# A helical minibinder on an Acinetobacter TonB domain protein

The surface to be covered is a mostly helical face of a TonB C-terminal domain-containing protein from Acinetobacter, where tyrosines and an isoleucine lie among charged and polar side chains. A 64-residue minibinder lays two helices across it.

Target: MHKLFIFVILFISSTSNYAELVGSVENTPIVQSRAKAKSSANKENEIIQQEAAKKKTIEYYEKRKQQSVDIKRDFERRIFRNWDVPEGSTGKTAKVLTVLNDDGTINSITFDSNDQVFNKSIKQAIQNSAPFPLPTDYTLKQMSKKFTSTFNAK

Starting binder: NSEDFEMRIIRTAVETAFEREQEADDDESDDEAERAILQEAFSMAIRELRARAEESRRFSSSSA

The predicted pose of the binder on its target:
């Protein structure tokens, strides 16, 4: 605010001719149009930069999310390959939340089922698949440390 | 090096929003959780970028 005032004072306070010229420059349609155009350009640049930041945020998240989906598939293939389905469990289902430590060892395994034999078979499959190879990228590692899998006995 | 700084802000905002969503109830659909993560991450990133830009203008004004 006072920096704009300093500019106005410098142009207005010189002489009556200079003050009129400075006043005309500051108050003429051309000077006022330039000030409005500059202010509008600054606001437009801010909006463009905000839209660019939004696009970068979405692109960053989506790239990491897709990579984490691929990693989850690899982890689940390891688990299913090691899964010995218990006899007589056809039709049983469990949703299982697996949480890993940063080194890929198991932190916790949580079941939505209370079938102890079925759950134990799944727990053993997950334990035998550890340690899971987590990525070194921090965001991708955090996205991959926690995953839900559905086990269906056929 | 403002691009590197901007990307660090964006990365931190995404990481923070993701961690908060993981602490929330898992009953939300994946689409709803994703939308929540992106909205929060964008809000945090823009708020921080604006704060840095405003701080830079004030510093330049007082230092000039």
């Amino acid at each position: 605010m006072h920096k704009l005032f300093i500019f106005v004072i410098l142009f207005i306070s010189s002489t009556s001719n200079y003050a009129e010229l400075v006043g005309s420059v500051e108050n003429t349609p051309i000077v006022q149009s330039r000030a409005k155009a500059k202010s509008s350009a600054n606001k437009e640049n801010e909006i463009i930069q905000q839209e660019a930041a939004k696009k970068k945020t979405i692109e960053y998240y989506e790239k990491r999310k897709q990579q984490s989906v691929d990693i989850k598939r690899d982890f689940e293939r390891r688990i299913f390959r090691n899964w010995d389905v218990p006899e007589g469990s056809t039709g049983k289902t469990a949703k299982v939340l697996t949480v890993l430590n940063d080194d890929g060892t198991i932190n916790s395994i949580t079941f939505d089922s209370n079938d102890q034999v079925f759950n134990k078979s799944i727990k053993q499959a997950i334990q035998n698949s550890a340690p899971f190879p987590l990525p070194t990228d921090y965001t991708l590692k955090q996205m991959s440390k926690k995953f839900t899998s559905t086990f269906n006995a056929k | 090096n403002s691009e590197d700084f901007e990307m660090r802000i964006i990365r931190t905002a995404v990481e923070t929003a993701f961690e908060r969503e993981q602490e929330a109830d898992d009953d939300e659909s994946d689409d709803e959780a994703e939308r929540a993560i992106l909205q929060e991450a964008f809000s945090m990133a823009i708020r921080e970028l604006r704060a840095r830009a405003e701080e830079s203008r004030r510093f330049s004004s007082s230092s000039a």

All structures and binding outcomes here are computed, not measured. Each trial edits the binder and is compared with the reference, the best design so far.

## Where the two helices meet the target

Trial 1. Binder Phe42 rests against target Lys54, while binder Leu49 grazes target Ala53, both from helix 2. Do Phe42 to Tyr and Leu49 to Gly improve complementarity?

Result: No, predicted binding is far worse, and no reliable pose emerges. Glycine may destabilize the helix, or the added hydroxyl may fit poorly; the pair cannot be separated.

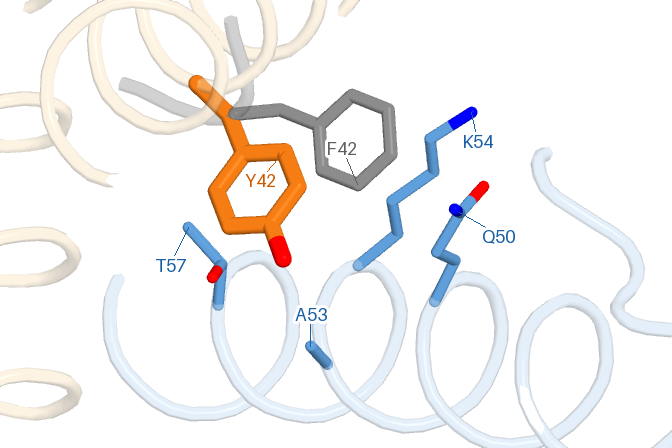
Phe42 to Tyr near target Gln50, Ala53, Lys54 and Thr57, with the old side chain gray, the new one orange and target residues blue. Only one of the repeated predictions is pictured each time, with dashes for its possible hydrogen bonds; the discussion ignores those that don't recur across predictions.

Trial 2. Binder Glu6, on helix 1, lies against target Lys56 and forms a salt bridge with it. What is the effect of Glu6 to Trp?

Result: Strongly negative, by prediction. The binder shifts, and tryptophan meets target Gln49 and Ala53 instead. These contacts apparently cannot replace the charge pair.

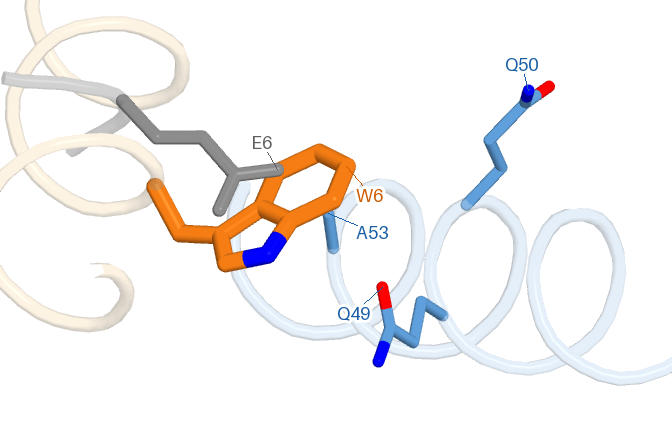
Glu6 to Trp near target Gln49, Gln50 and Ala53, with the old binder laid onto the new pose.

Trial 3. Binder Phe18, on helix 1, contacts target Gln142 and Met143. If Phe18 to Val is the only change, does binding stay the same?

Result: No, it is predicted to increase, and this becomes the reference. Valine keeps Met143 and gains target Tyr61, although binder Glu34 loses its salt bridge to target Lys65. A smaller hydrophobic group may let the helix settle more comfortably.

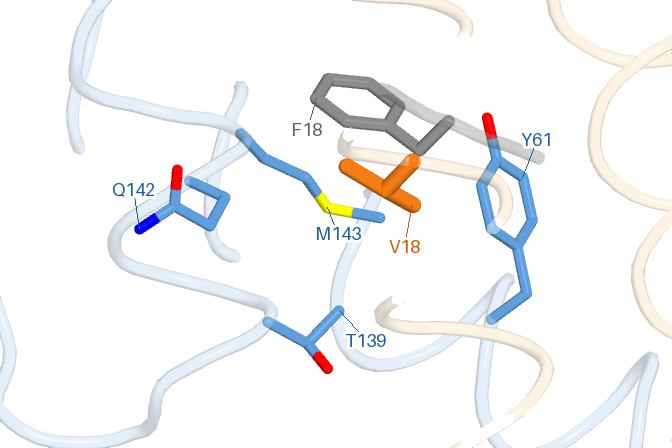
Phe18 to Val among target Tyr61, Thr139, Gln142 and Met143.

Trial 4. Binder Val14, on helix 1, sits against target Tyr60 and Tyr61. Does Val14 to Ile help, or is it a liability?

Result: It is a severe predicted liability, leaving no dependable pose. Isoleucine adds just one carbon, which suggests a closely fitted site.

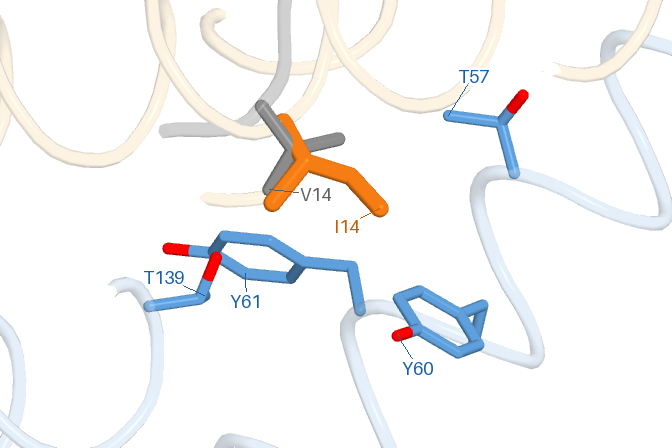
Val14 to Ile beside target Thr57, Tyr60, Tyr61 and Thr139.

Trial 5. Binder Leu38, on helix 2, packs against target Ile58 and Tyr61. Does Leu38 to His improve the fit?

Result: No, modelled binding worsens sharply. Histidine touches the same pair, but the pose moves and binder Ile37 loses Tyr61. A flat, polar ring probably matches this hydrophobic patch less well than leucine's branched tip.

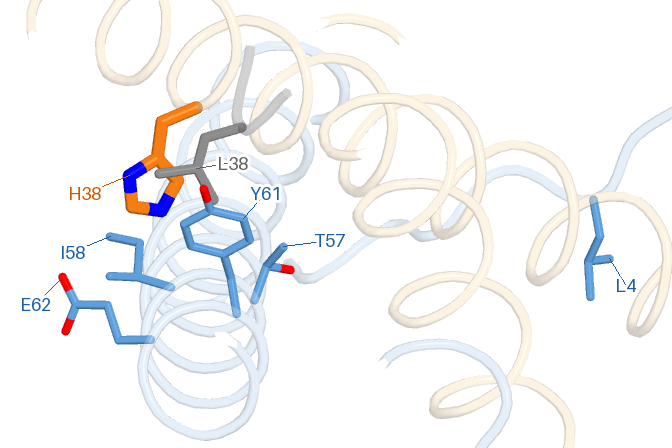
Leu38 to His near target Thr57, Ile58, Tyr61 and Glu62.

Trial 6. Binder Phe42 has target Lys54 as its only steady partner. How does Phe42 to Ile affect binding?

Result: Positively, in the prediction, so it joins Val18 in the reference. Isoleucine reaches target Thr57 and Ile58 as well as Lys54, and binder Ile10 gains target Tyr60. The branched chain seems to fit between these residues better than the ring.

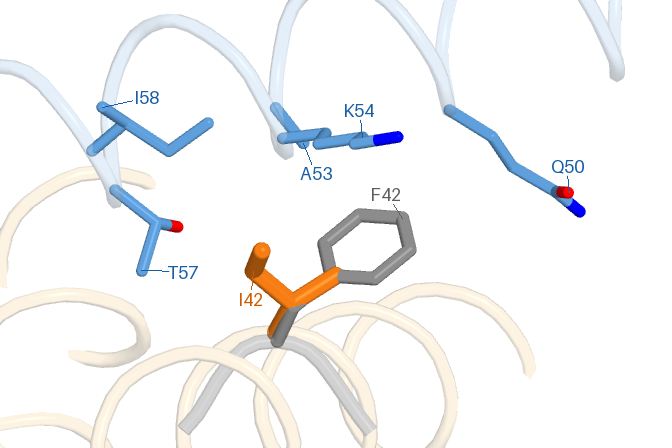
Phe42 to Ile among target Gln50, Ala53, Lys54, Thr57 and Ile58.

## The rim and its neighbours

Trial 7. Binder Glu6 pairs with target Lys56, and binder Ile42 contacts target Lys54, Thr57 and Ile58. With Glu6 to Asp and Ile42 to Leu, does binding stay the same?

Result: No, it is expected to decrease. Aspartate makes no lasting contact, probably being too short for the salt bridge, and leucine misses Ile58. Binder Arg57 also replaces binder Arg50 as the partner of target Glu46. Either edit could be responsible.

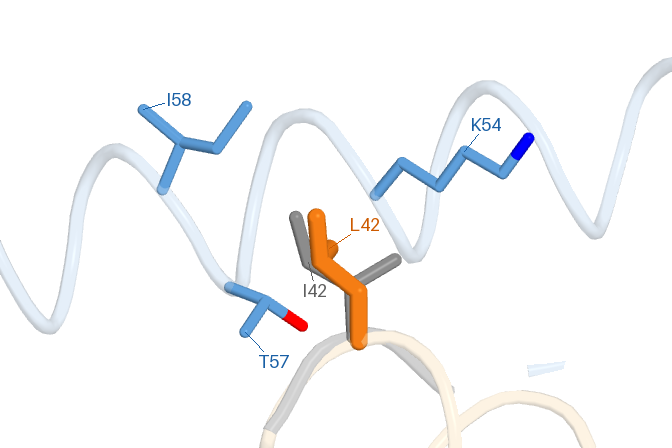
Ile42 to Leu beside target Lys54, Thr57 and Ile58, with the old binder laid onto the new pose.

Trial 8. Binder Glu34, on helix 2, leans on target Tyr61. Is Glu34 to Leu a help or a liability?

Result: A liability, as modelled. Leucine touches target Lys65 instead, and binder Val14 also loses Tyr61. A flexible acid may suit this edge, near a lysine, better than a hydrophobic group.

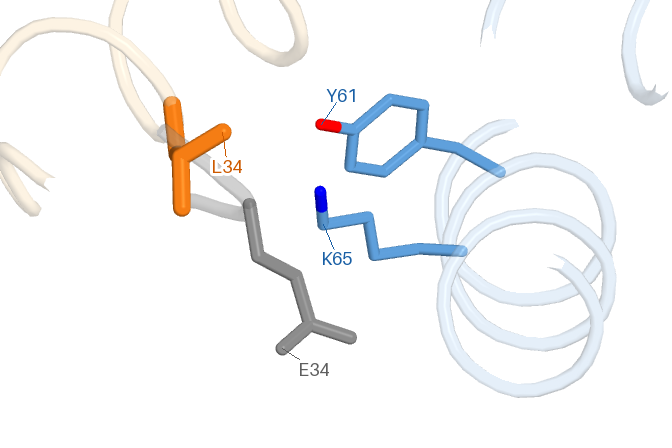
Glu34 to Leu beside target Tyr61 and Lys65.

Trial 9. Binder Val14 contacts target Tyr60 and Tyr61, while binder Leu38 contacts target Ile58 and Tyr61. Do Val14 to Gly and Leu38 to Met improve complementarity?

Result: No, predicted binding falls steeply, with no trustworthy pose. Glycine removes the packing side chain and tends to loosen helices, but methionine's share is unknown.

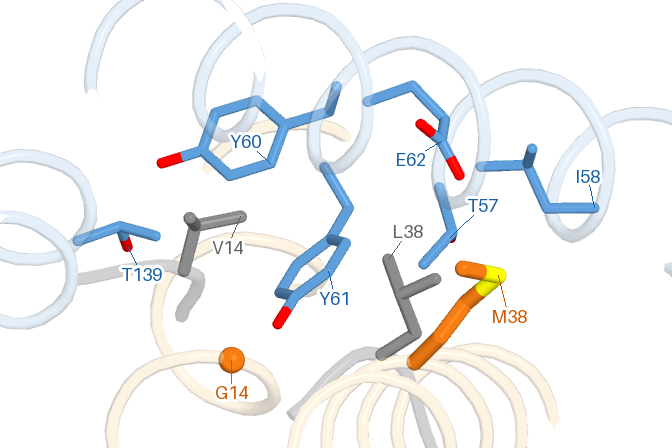
Val14 to Gly and Leu38 to Met near target Thr57, Ile58, Tyr60, Tyr61, Glu62 and Thr139.

Trial 10. Binder Arg11, on helix 1, lies along target Tyr60. What does Arg11 to Lys do to binding?

Result: The computed effect is neutral, and arginine stays. Lysine keeps the Tyr60 contact, suggesting that either long, basic side chain can lie against the ring.

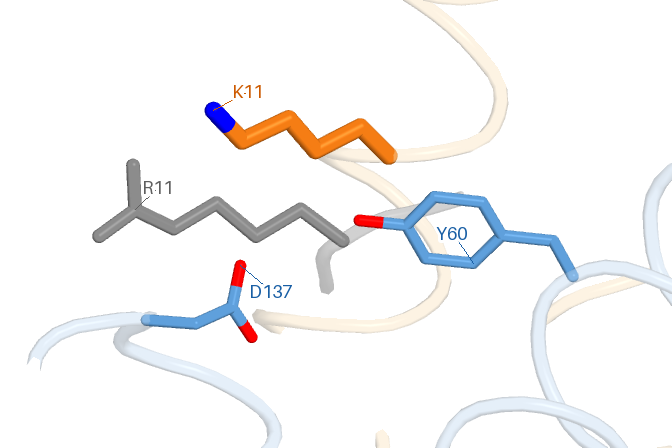
Arg11 to Lys near target Tyr60 and Asp137.

Trial 11. Binder Gln22, on helix 1, only brushes target Gln142, Met143 and Lys146; binder Glu28, in a loop, has no steady target partner. With Gln22 to Asp and Glu28 to Leu, does binding stay the same?

Result: No, it is predicted to increase, and both edits enter the reference. Asp22 skims target Tyr138 and Gln142, while Leu28 remains out of contact. Binder Val18 trades Met143 for Gln142, binder Glu19 trades a hydrogen bond to Tyr138 for packing against it, and binder Val14 loses target Tyr61. These changes do not clearly explain the gain, and neither edit can be credited alone.

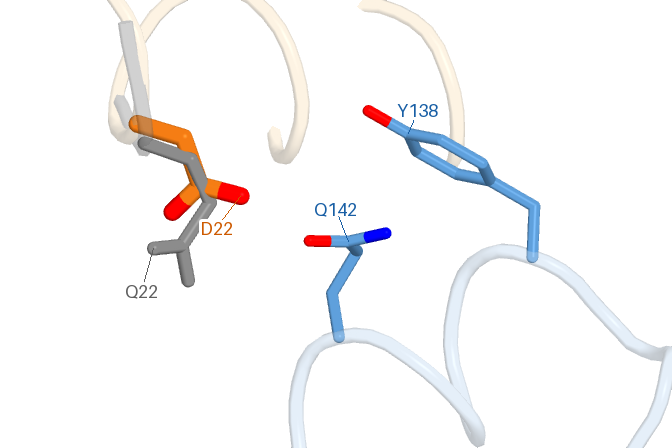
Gln22 to Asp near target Tyr138 and Gln142, with the old binder laid onto the new pose.

Trial 12. Binder Glu15, on helix 1, touches target Tyr138 near the like-charged Asp137, and binder Glu34 touches target Tyr61. Do Glu15 to Asp and Glu34 to Trp help or hinder?

Result: Together they hinder predicted binding. Tryptophan spreads over target Tyr61, Glu62 and Lys65, but the pose shifts, Asp15 scarcely reaches Tyr138, and binder Glu19 loses it. Lost reach or added bulk could be the cause.

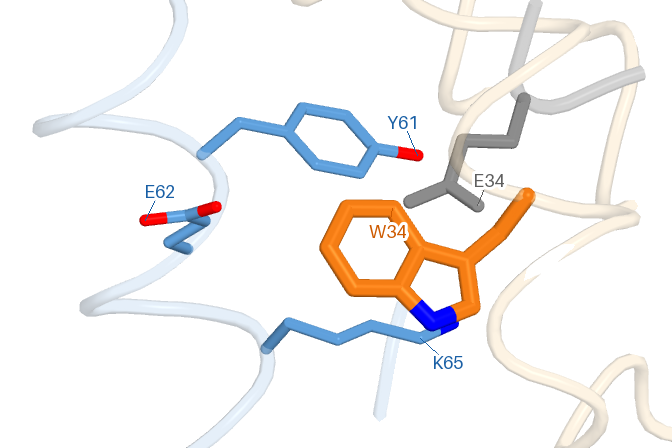
Glu34 to Trp beside target Tyr61, Glu62 and Lys65.

Trial 13. Binder Ala36, on helix 2, has no steady contact with the target. Does Ala36 to Arg improve complementarity?

Result: No, predicted binding is essentially unchanged, and alanine stays. Arginine finds no partner either, presumably because this position faces away.

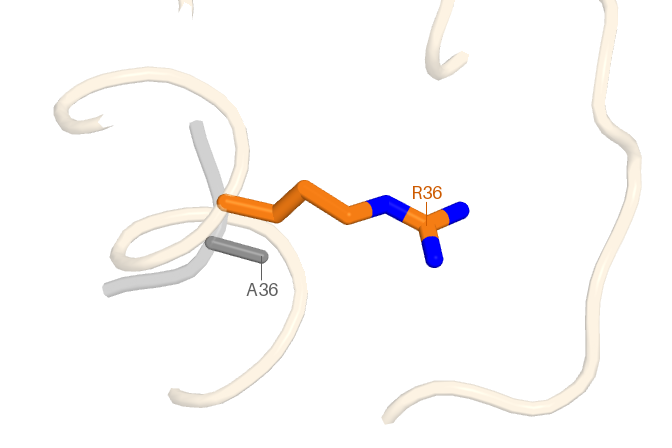
Ala36 to Arg, with no target residue close enough to draw.

## The tyrosine patch and helix 1

Trial 14. Binder Leu38 lies against target Ile58 and Tyr61. What is the effect of Leu38 to Phe?

Result: Negative, in the model. Phenylalanine keeps Tyr61 but loses Ile58, and the binder moves. Taken with histidine, this suggests that shape matters here and hydrophobicity alone is not enough.

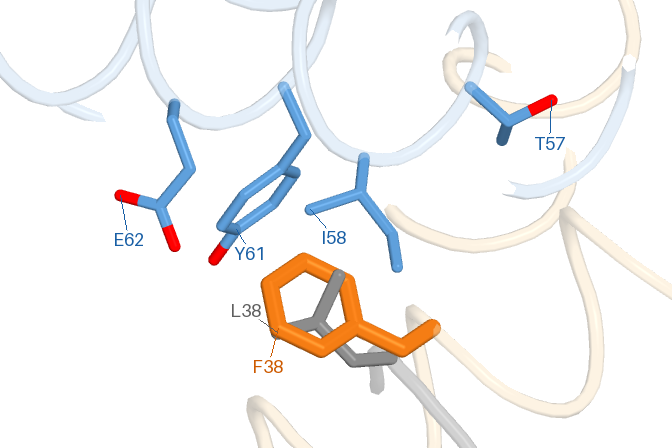
Leu38 to Phe near target Thr57, Ile58, Tyr61 and Glu62.

Trial 15. Binder Arg11 and Val14 both rest on target Tyr60. With Arg11 to Tyr and Val14 to Phe, does binding stay the same?

Result: No, a large decrease is predicted, and the pose becomes uncertain. Crowding at position 14 would agree with the isoleucine trial, although Tyr11 may contribute.

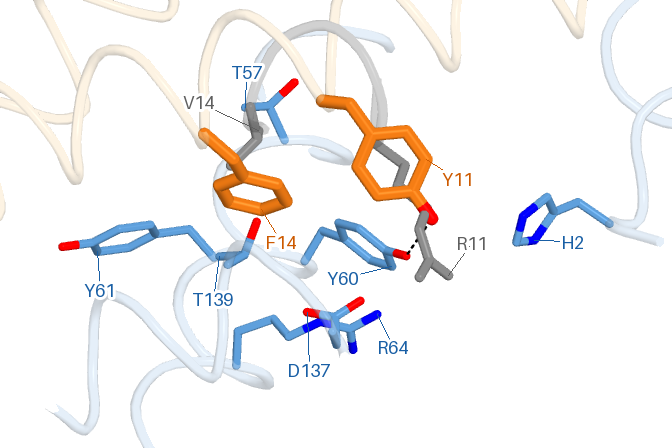
Arg11 to Tyr and Val14 to Phe near target Thr57, Tyr60, Tyr61, Arg64, Asp137 and Thr139.

Trial 16. Binder Phe5, early in helix 1, makes no lasting target contact. Is Phe5 to Val a help or a liability?

Result: Neither; predicted binding is about the same, and phenylalanine stays. Valine is also without a partner, so the interface probably depends little on this position.

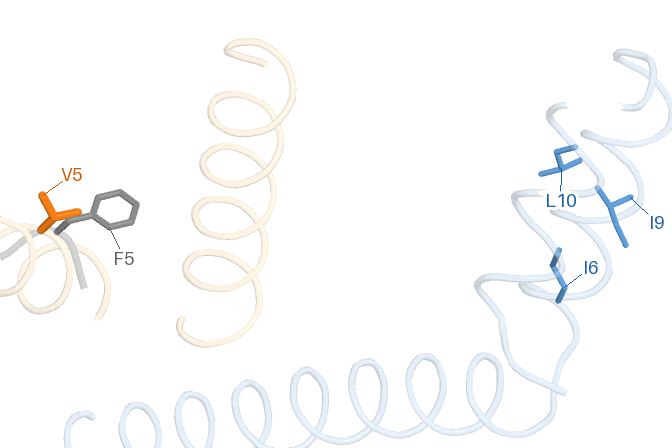
Phe5 to Val near target Ile6, Ile9 and Leu10.

Trial 17. Binder Arg8 has no steady target partner, while binder Val14 contacts target Tyr60. Do Arg8 to Phe and Val14 to Gln improve the fit?

Result: No, computed binding is much worse, and no convincing pose is found. A longer, polar group plausibly disrupts valine's snug site, though the two edits are not separated.

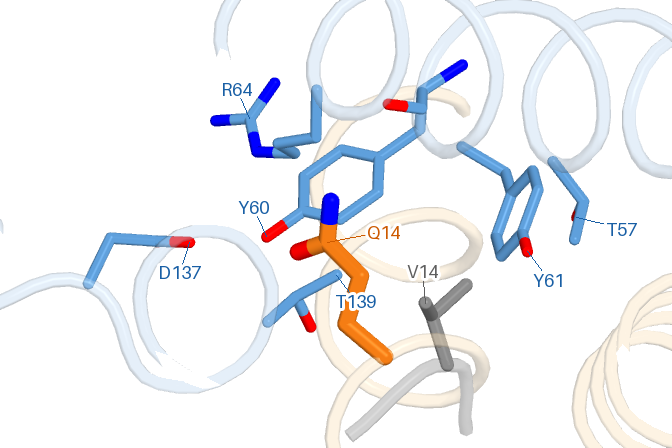
Val14 to Gln near target Thr57, Tyr60, Tyr61, Arg64, Asp137 and Thr139, with the variant laid onto the earlier design's pose.

## What this surface wants

The best design comes from trial 11 and carries Phe18 to Val, Gln22 to Asp, Glu28 to Leu and Phe42 to Ile. It is predicted to bind far better than the start, with a confidently modelled interface.

Final binder: NSEDFEMRIIRTAVETAVEREDEADDDLSDDEAERAILQEAISMAIRELRARAEESRRFSSSSA

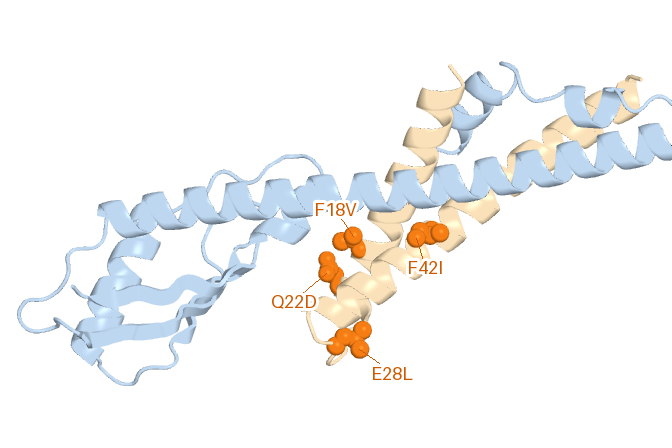
The final complex, with the target pale blue, the binder pale orange and side chains that differ from the start as orange spheres.

The predictions favor compact, branched hydrophobic side chains at the centre of the binder's face: Val14 on target Tyr60, Val18 on target Tyr138 and Gln142, Leu38 on target Ile58 and Tyr61, and Ile42 on target Lys54, Thr57 and Ile58. Binder Ile10, Ile37 and Ile46 extend this packing, though they are untested.

At the rim, they favor long charged side chains: binder Glu6 pairing with target Lys56, Glu34 against target Tyr61, and arginine or lysine at 11 along target Tyr60. Binder Glu15 also reaches target Tyr138, and binder Arg50 pairs with target Glu46, but neither is tested alone. Binder positions 5 and 36 tolerate the edits tried.

The predictions argue against rings at binder positions 18, 38 and 42, against giving up the glutamates at 6 and 34, and above all against disturbing Val14, since every variant that replaces it loses a reliable pose.